# Mutational analysis of a minibinder against DNA-3-methyladenine glycosylase II

A tryptophan, set among leucines and a phenylalanine, marks the binding site considered here on DNA-3-methyladenine glycosylase II from Klebsiella pneumoniae. The binder is an 84-residue helical miniprotein. All structures and binding effects described below are inferred by computation, and none has been measured.

Target sequence: MVLLPWTPPYDWAWMVGFLQARAVAGVERFHDGGYSRSFGVEGHRGLIHLAPDEEAQGLRVTLSPGLQPVAEICYARIGQLFDLACDPRQVARTLGDLAQARPGLRLPGALDAFEQAVRAVLGQLVSVAMAARLTAKVAAGWGEPLAEAPGYVLFPTPKACPGPIRRR

Starting binder sequence: MSEEEEKVKEVLREFFEVYEEVDSNPNMSKDEAERHVKRLVAYIRASKGDPDFFFDFISFMRGKFPDNPQAQIFFRMLFLFLLE

Co-folded model of the target and the binder:
């Protein structure tokens, strides 16, 4: 277990609300203990589990054994998804009153550019809720099951997906 | 393709044009960038597009340009204006 720190304040409830509305069944889950999802990179695969620790001011991250060889990549990608590098004081200095209304707001990012491109393209065509359902069908149809975690599939890679999706 | 989808594609075209203008001008002031962002936000809202799509697209674009501080400021400003 590793703590990935943030500079307070961090509005975790807003971030969960945003990401949960877009959650892809079979790839990720929000639950009382936090957030869990499948992930694969550089031939390694497994589960990411994370939860906020308000006292420590960061995300507590647990990687399944299959991801340990690429742990630093995983931490960097989690930092990108949850905007952990954001400095609220610098944002307030740069953006003034625009930032002041929402001091703990962080910009949702992405763990994987291809996955986020697929999500964004489908969201262009349909509502956010429908895009999440369609993306879950893409994952179910072309994603590889994660043997150590029944009920999880890996989000498909560009080689596995049909040509229209890969063009983005 | 519906009329709504055509409007979303027009907004995306405008978004990329504004982004390219902001990114290609490293001397652009914060006030100039803010004026561009406010125009784009007004255009997005007038198009009746779904702002949730643009939030997802901003997430993607931020990942494409992680080492461009001017782009990151532009995307954060756009995101915050769209939330209002």
């Amino acid at each position: 277990m590793v703590l990935l720190p943030w500079t307070p304040p961090y509005d975790w409830a807003w971030m969960v609300g945003f990401l949960q509305a877009r959650a892809v069944a079979g790839v990720e889950r929000f639950h009382d203990g936090g957030y869990s999802r499948s992930f694969g990179v550089e031939g390694h695969r497994g589960l990411i589990h994370l939860a906020p620790d308000e006292e420590a001011q960061g995300l507590r991250v647990t990687l399944s054994p299959g991801l340990q060889p690429v742990a630093e990549i995983c931490y960097a990608r989690i930092g990108q998804l949850f905007d952990l590098a954001c400095d609220p004081r610098q944002v307030a200095r740069t953006l003034g009153d625009l930032a002041q209304a929402r001091p703990g707001l962080r910009l949702p990012g992405a763990l994987d550019a291809f996955e986020q491109a697929v999500r964004a393209v489908l969201g262009q065509l349909v509502s956010v809720a429908m895009a999440a359902r369609l993306t879950a069908k893409v994952a179910a149809g072309w994603g590889e099951p994660l043997a150590e975690a029944p009920g999880y599939v890996l989000f498909p890679t560009p080689k596995a997906c049909p040509g229209p999706i890969r063009r983005r | 393709m519906s009329e709504e989808e055509e409007k979303v594609k027009e907004v995306l075209r405008e978004f990329f044009e504004v982004y390219e203008e902001v990114d290609s001008n490293p001397n652009m002031s914060k006030d100039e960038a803010e004026r561009h962002v406010k125009r784009l936000v007004a255009y997005i809202r007038a198009s009746k597009g779904d702002p949730d799509f643009f939030f997802d697209f901003i997430s993607f674009m931020r990942g494409k340009f992680p080492d461009n501080p001017q782009a990151q400021i532009f995307f954060r400003m756009l995101f915050l204006f769209l939330l209002e």

Binder helix 3 runs along target P108, G109 and the stretch from Q116 to Q124, and forms salt bridges with target R22 and D83. Helix 4 covers target W14, L95, L98, L105 and L107, while helix 1 reaches target Q124 and L125. Each round mutates the working design, the best binder so far, and is compared with it.

Round 1. L12I/F57Y/F60H leaves predicted binding about unchanged and is not kept. Binder positions 12 (helix 1) and 57 (helix 3) lose their marginal contacts, and S59 stops packing against target G109 and Q116. Histidine at 60 lies against target Q116 and A117 as phenylalanine does, suggesting that another flat ring can serve there.

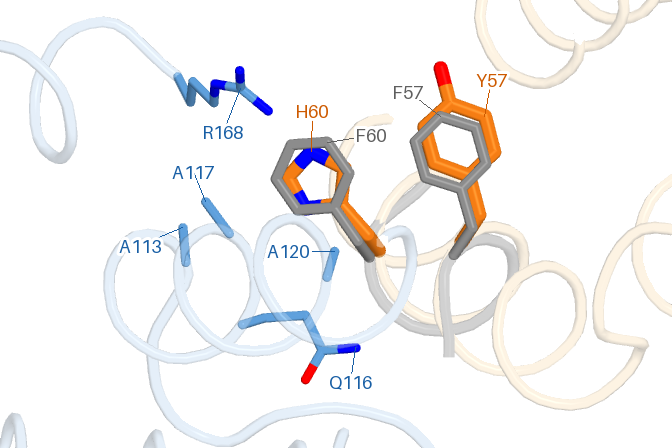
Binder F60H and F57Y near target A113, Q116, A117 and A120, with old side chains in gray, new ones in orange and target residues in blue. Only one of the repeated predictions is pictured each time, with dashes for its possible hydrogen bonds; only those that persist from model to model count as bonds in the text.

Round 2. L80F, in helix 4, is about as likely to bind as the working design, by the model. Leucine touches target L98 and L105, and the larger ring also reaches L95 and A99. The wider contact brings no evident benefit, so leucine stays.

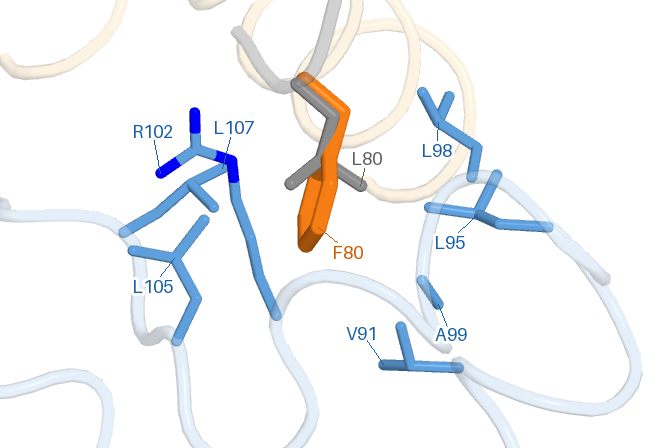
Binder L80F among target L95, L98, A99 and L105.

Round 3. D56L, in helix 3, is predicted to destabilize the complex and is dropped. The aspartate pairs with target R22, touches A120 and makes a backbone hydrogen bond to Q116. Leucine may sit poorly between these polar neighbors, but the variant cannot be placed reliably, so the cause is uncertain.

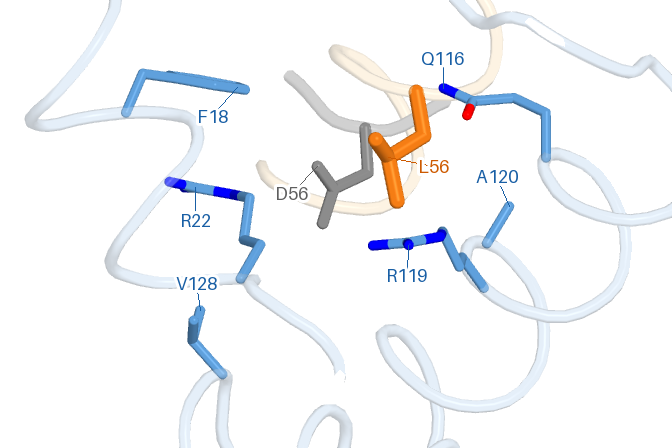
Binder D56L near target R22, Q116 and A120.

Round 4. S59E/R62L/L83H is far less likely to bind, by the model, and is discarded. In helix 3, S59 hydrogen-bonds to the backbone of target P108, and R62 pairs with target D83. In helix 4, L83 rests on target W14, R102 and L105. The mutations change the charge or polarity at each position, and no dependable pose remains to show which matters most.

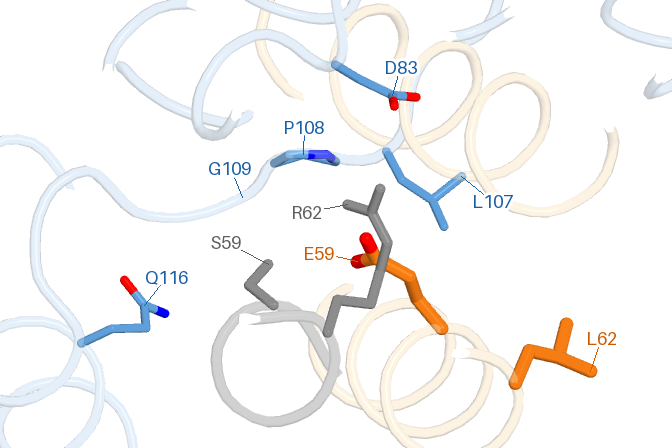
Binder S59E and R62L, laid onto the earlier design's pose, with target D83, L107, P108 and Q116.

Round 5. S59M is predicted to stabilize the complex and enters the working design. Methionine gives up serine's hydrogen bond, keeps the contacts with target G109 and Q116, and adds packing against F18 and P108. Covering this nonpolar patch appears to be worth more than the polar bond. Nearby, binder F60 gains contact with target A113, while binder D56 packs less against target R22.

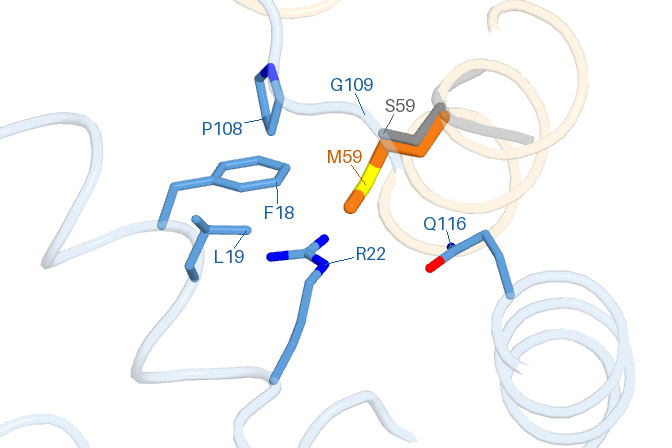
Binder S59M beside target F18, P108, G109 and Q116.

Round 6. R62G/P66N/L83I is predicted to destabilize the complex greatly and is rejected. Glycine cannot reproduce arginine's salt bridge to target D83 or its bonds to the backbone of L107 and P108. Isoleucine changes the shape presented to target W14, whereas binder P66, in a loop, only grazes target Q80. The variant's placement is unresolved, and the effects cannot be separated.

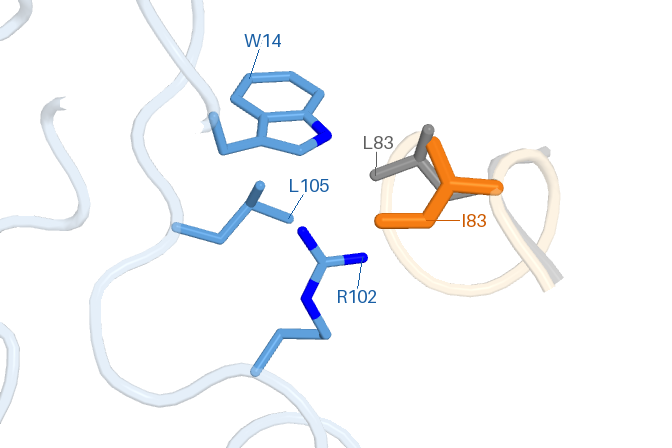
Binder L83I with target W14, R102 and L105.

Round 7. By the model, K48S/L83F/E84A is less likely to bind, and it is set aside. Phenylalanine at 83 still meets target W14 but loses R102 and L105, perhaps because the rigid ring fits less well than leucine. Binder loop positions 48 and 84 also lose their faint contacts, so L83F need not be the sole cause.

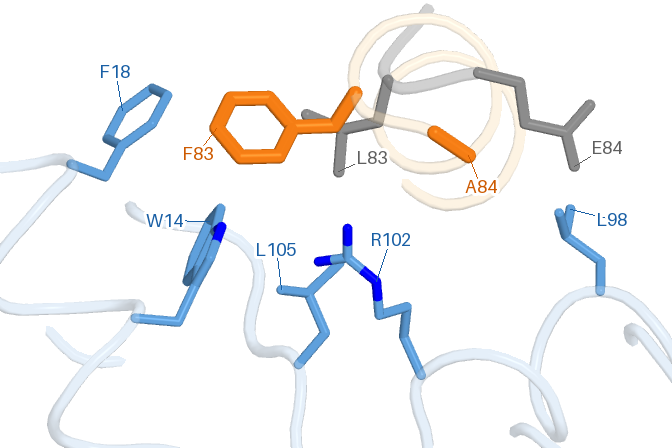
Binder L83F and E84A near target W14, L98, R102 and L105.

Round 8. E84K has little effect on predicted stability and is not adopted. Both side chains merely brush target L98 from the binder's C terminus, which probably explains why reversing the charge is tolerated.

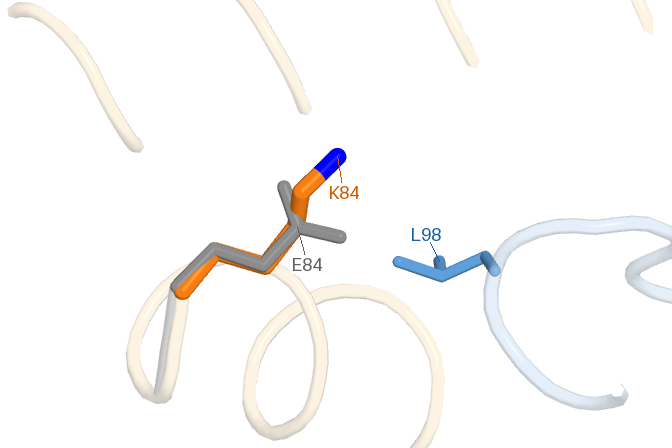
Binder E84K beside target L98.

Round 9. With F79V, in helix 4, the modelled likelihood of binding stays about the same, and phenylalanine is retained. The ring spans target W14, F18, L107 and P108, whereas valine reaches only L107. Contacts shift elsewhere, and new packing by binder M59, F60 and M77 may offset the loss.

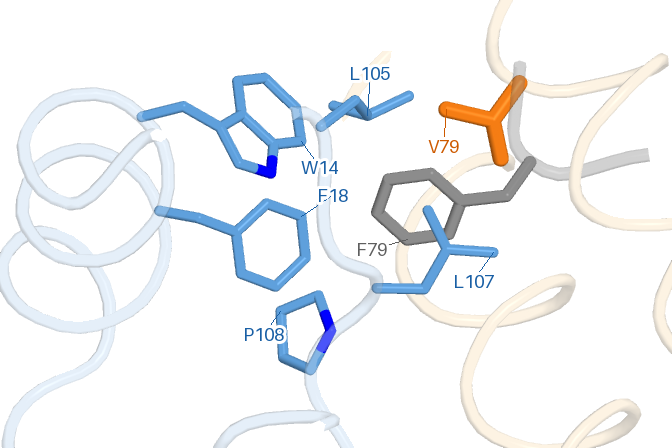
Binder F79V among target W14, F18, L107 and P108.

Round 10. L83E makes the design far less likely to bind, by the model, and is discarded. No reliable bound arrangement emerges. Leucine's place against target W14 and L105 presumably cannot accommodate a carboxylate that prefers water, even with target R102 nearby.

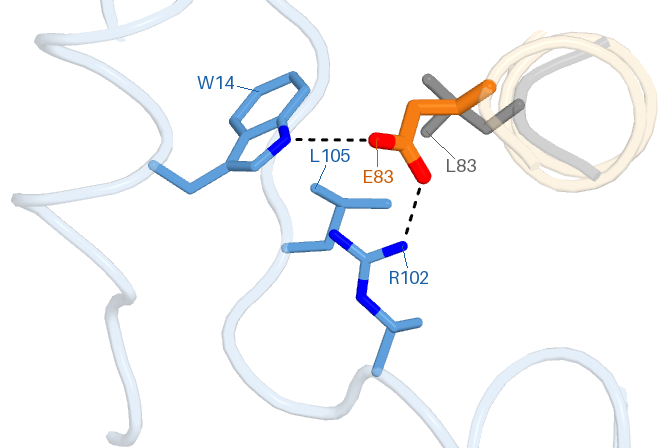
Binder L83E with target W14, R102 and L105.

Round 11. L80F, now in the design carrying M59, is predicted to destabilize the complex and is not kept. The ring preserves leucine's contacts with target L98, A99 and L105 and adds L95. It touches the same residues in round 2, so the contacts do not explain the different outcome.

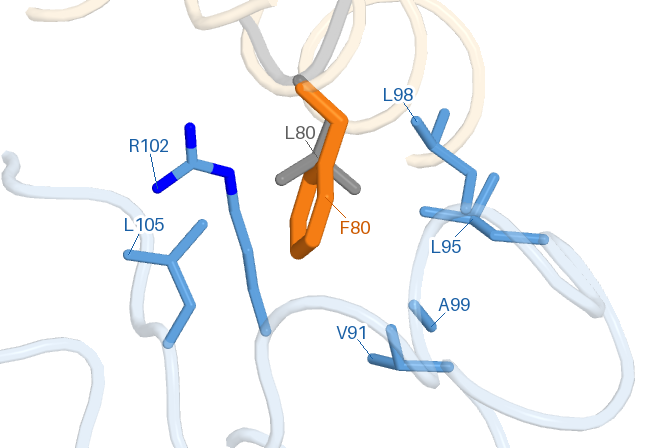
Binder L80F near target L95, L98, A99 and L105.

Round 12. D56P/F57Y/M59I is more likely to bind, by the model, and all three helix 3 mutations are carried forward. Proline loses the salt bridge to target R22 but keeps the backbone bond to Q116 and the contact with A120. Tyrosine packs against target A120 and Q124, hydrogen-bonding to the backbone of A120 and to Q124, where phenylalanine only skims A120. Isoleucine keeps methionine's partners. The tyrosine bonds may help, but they are absent in round 1, and no single mutation can be credited.

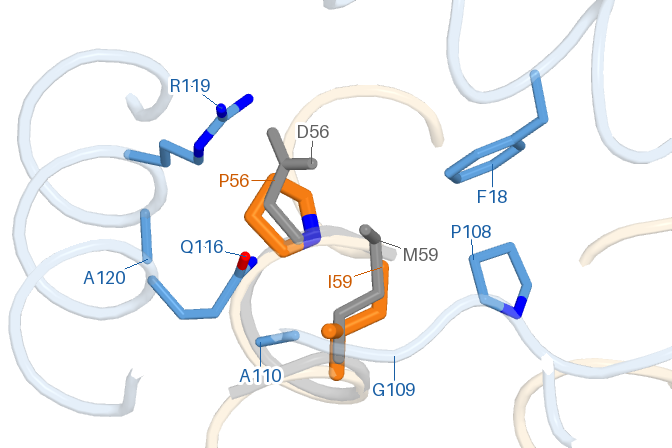
Binder M59I and D56P with target F18, P108, Q116 and A120.

Round 13. G63V is predicted to stabilize the complex and joins the working design. Glycine makes no lasting contact, whereas valine reaches target G109, A110 and A113. These small residues seem to leave a space beside helix 3 that a compact nonpolar side chain can fill.

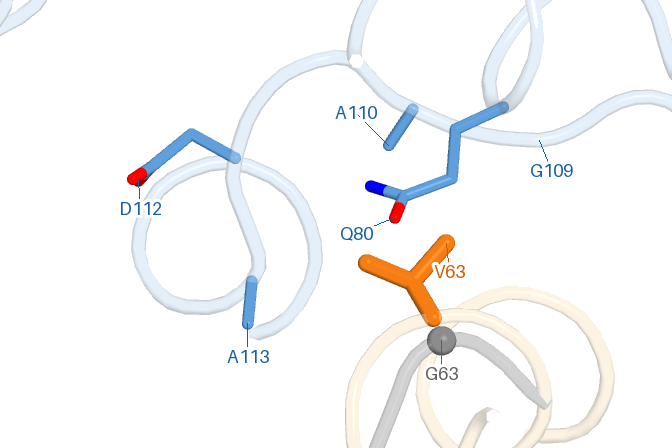
Binder G63V near target G109, A110 and A113.

Round 14. F60L is predicted to destabilize the complex markedly, so phenylalanine stays. Both residues touch target A113, Q116 and A117, so the partners alone do not explain the result. Together with the histidine tolerated in round 1, it suggests that this surface prefers a flat ring.

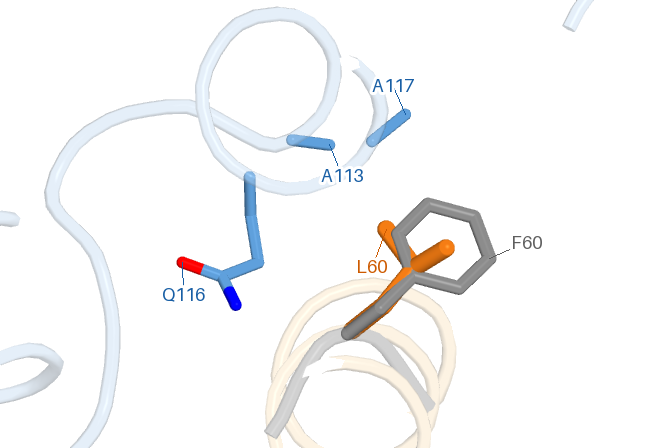
Binder F60L against target A113, Q116 and A117.

Round 15. L80H is much less likely to bind, by the model, and is rejected. Histidine adds target L95 and L105 to the existing contacts with L98 and A99, but burying a polar ring among leucines is probably costly. Phenylalanine also fails to help here, so shape may matter as well.

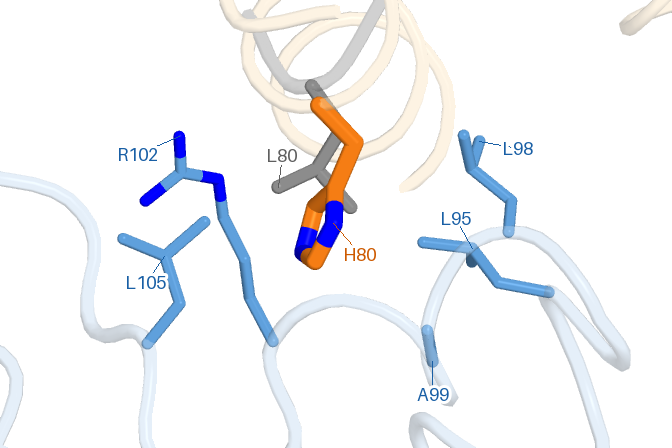
Binder L80H among target L95, L98, A99 and L105.

Round 16. R62K is roughly neutral for predicted stability, and arginine remains. Lysine keeps the salt bridge to target D83 and the packing against L107, while bonding to the target backbone at Q80 and L107 instead of P108. A long, positively charged side chain appears sufficient.

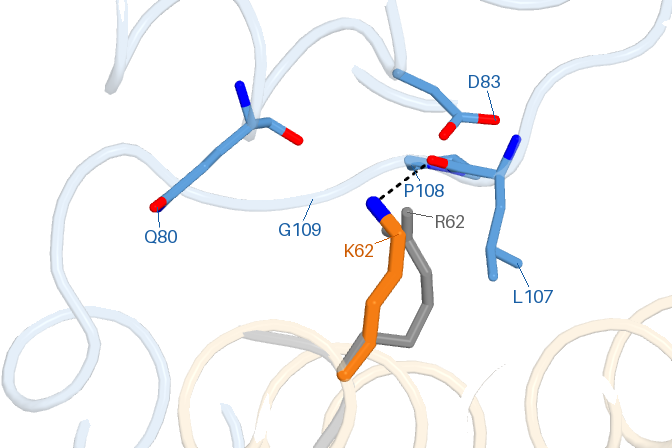
Binder R62K with target Q80, D83, L107 and P108.

Round 17. D52E, in helix 3, leaves the design about equally likely to bind, by the model, and is not taken up. Either acid pairs with target R22 and touches V128, so the extra length seems easily accommodated.

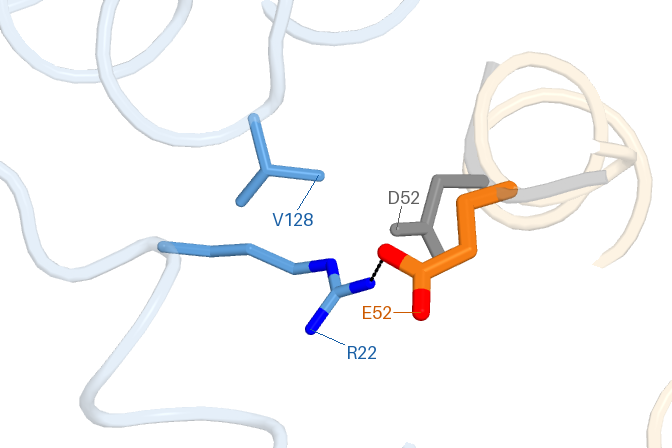
Binder D52E near target R22 and V128.

Round 18. M77F, in helix 4, is predicted to destabilize the complex severely and is dropped. Methionine touches target L95 and L98, but phenylalanine keeps only L95. Binder K48 and Y57 also lose hydrogen bonds to the target backbone, suggesting that the rigid ring shifts how the whole binder sits.

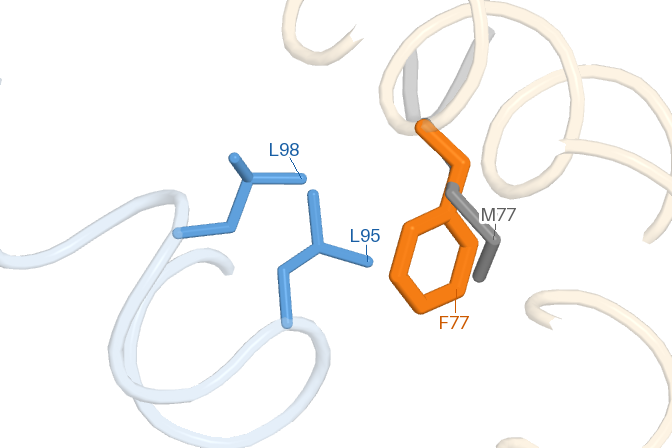
Binder M77F beside target L95 and L98.

The best design is the one reached in round 13. It differs from the start by D56P/F57Y/S59I/G63V and is far more likely to bind, by the model, with a confidently predicted interface.

Final binder sequence: MSEEEEKVKEVLREFFEVYEEVDSNPNMSKDEAERHVKRLVAYIRASKGDPDFFFPYIIFMRVKFPDNPQAQIFFRMLFLFLLE

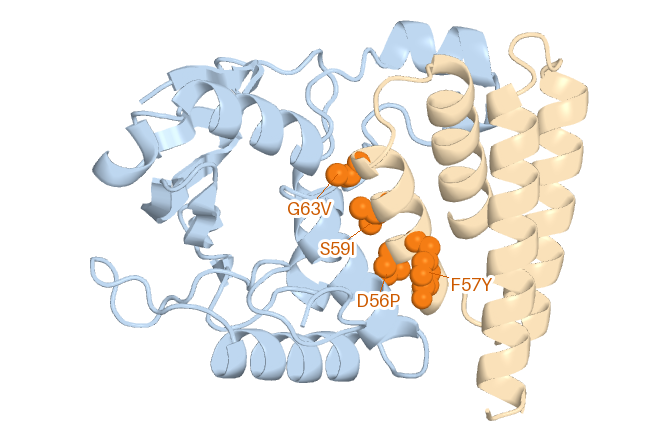
The final complex, with the target in pale blue, the binder in pale orange and the side chains that differ from the start as orange spheres.

The predictions favor an interface carried by binder helices 3 and 4. On helix 3, they favor a nonpolar residue at 59 against target F18 and P108, an aromatic ring at 60, and valine at 63 beside target G109, A110 and A113. Proline at 56 and tyrosine at 57 are supported only together with isoleucine at 59. Either arginine or lysine at 62 suits target D83, and either acid at 52 suits target R22.

On helix 4, the predictions favor nonpolar side chains without rings at three positions: methionine at 77 and leucine at 80 against the target's leucines, and leucine at 83 against target W14. Position 79 tolerates valine, and position 84 either charge. The substitutions to avoid are leucine at 56 or 60, phenylalanine at 77, rings at 80 and glutamate at 83. Touching more target residues does not by itself improve predicted binding, which appears to depend on matching the local shape and polarity.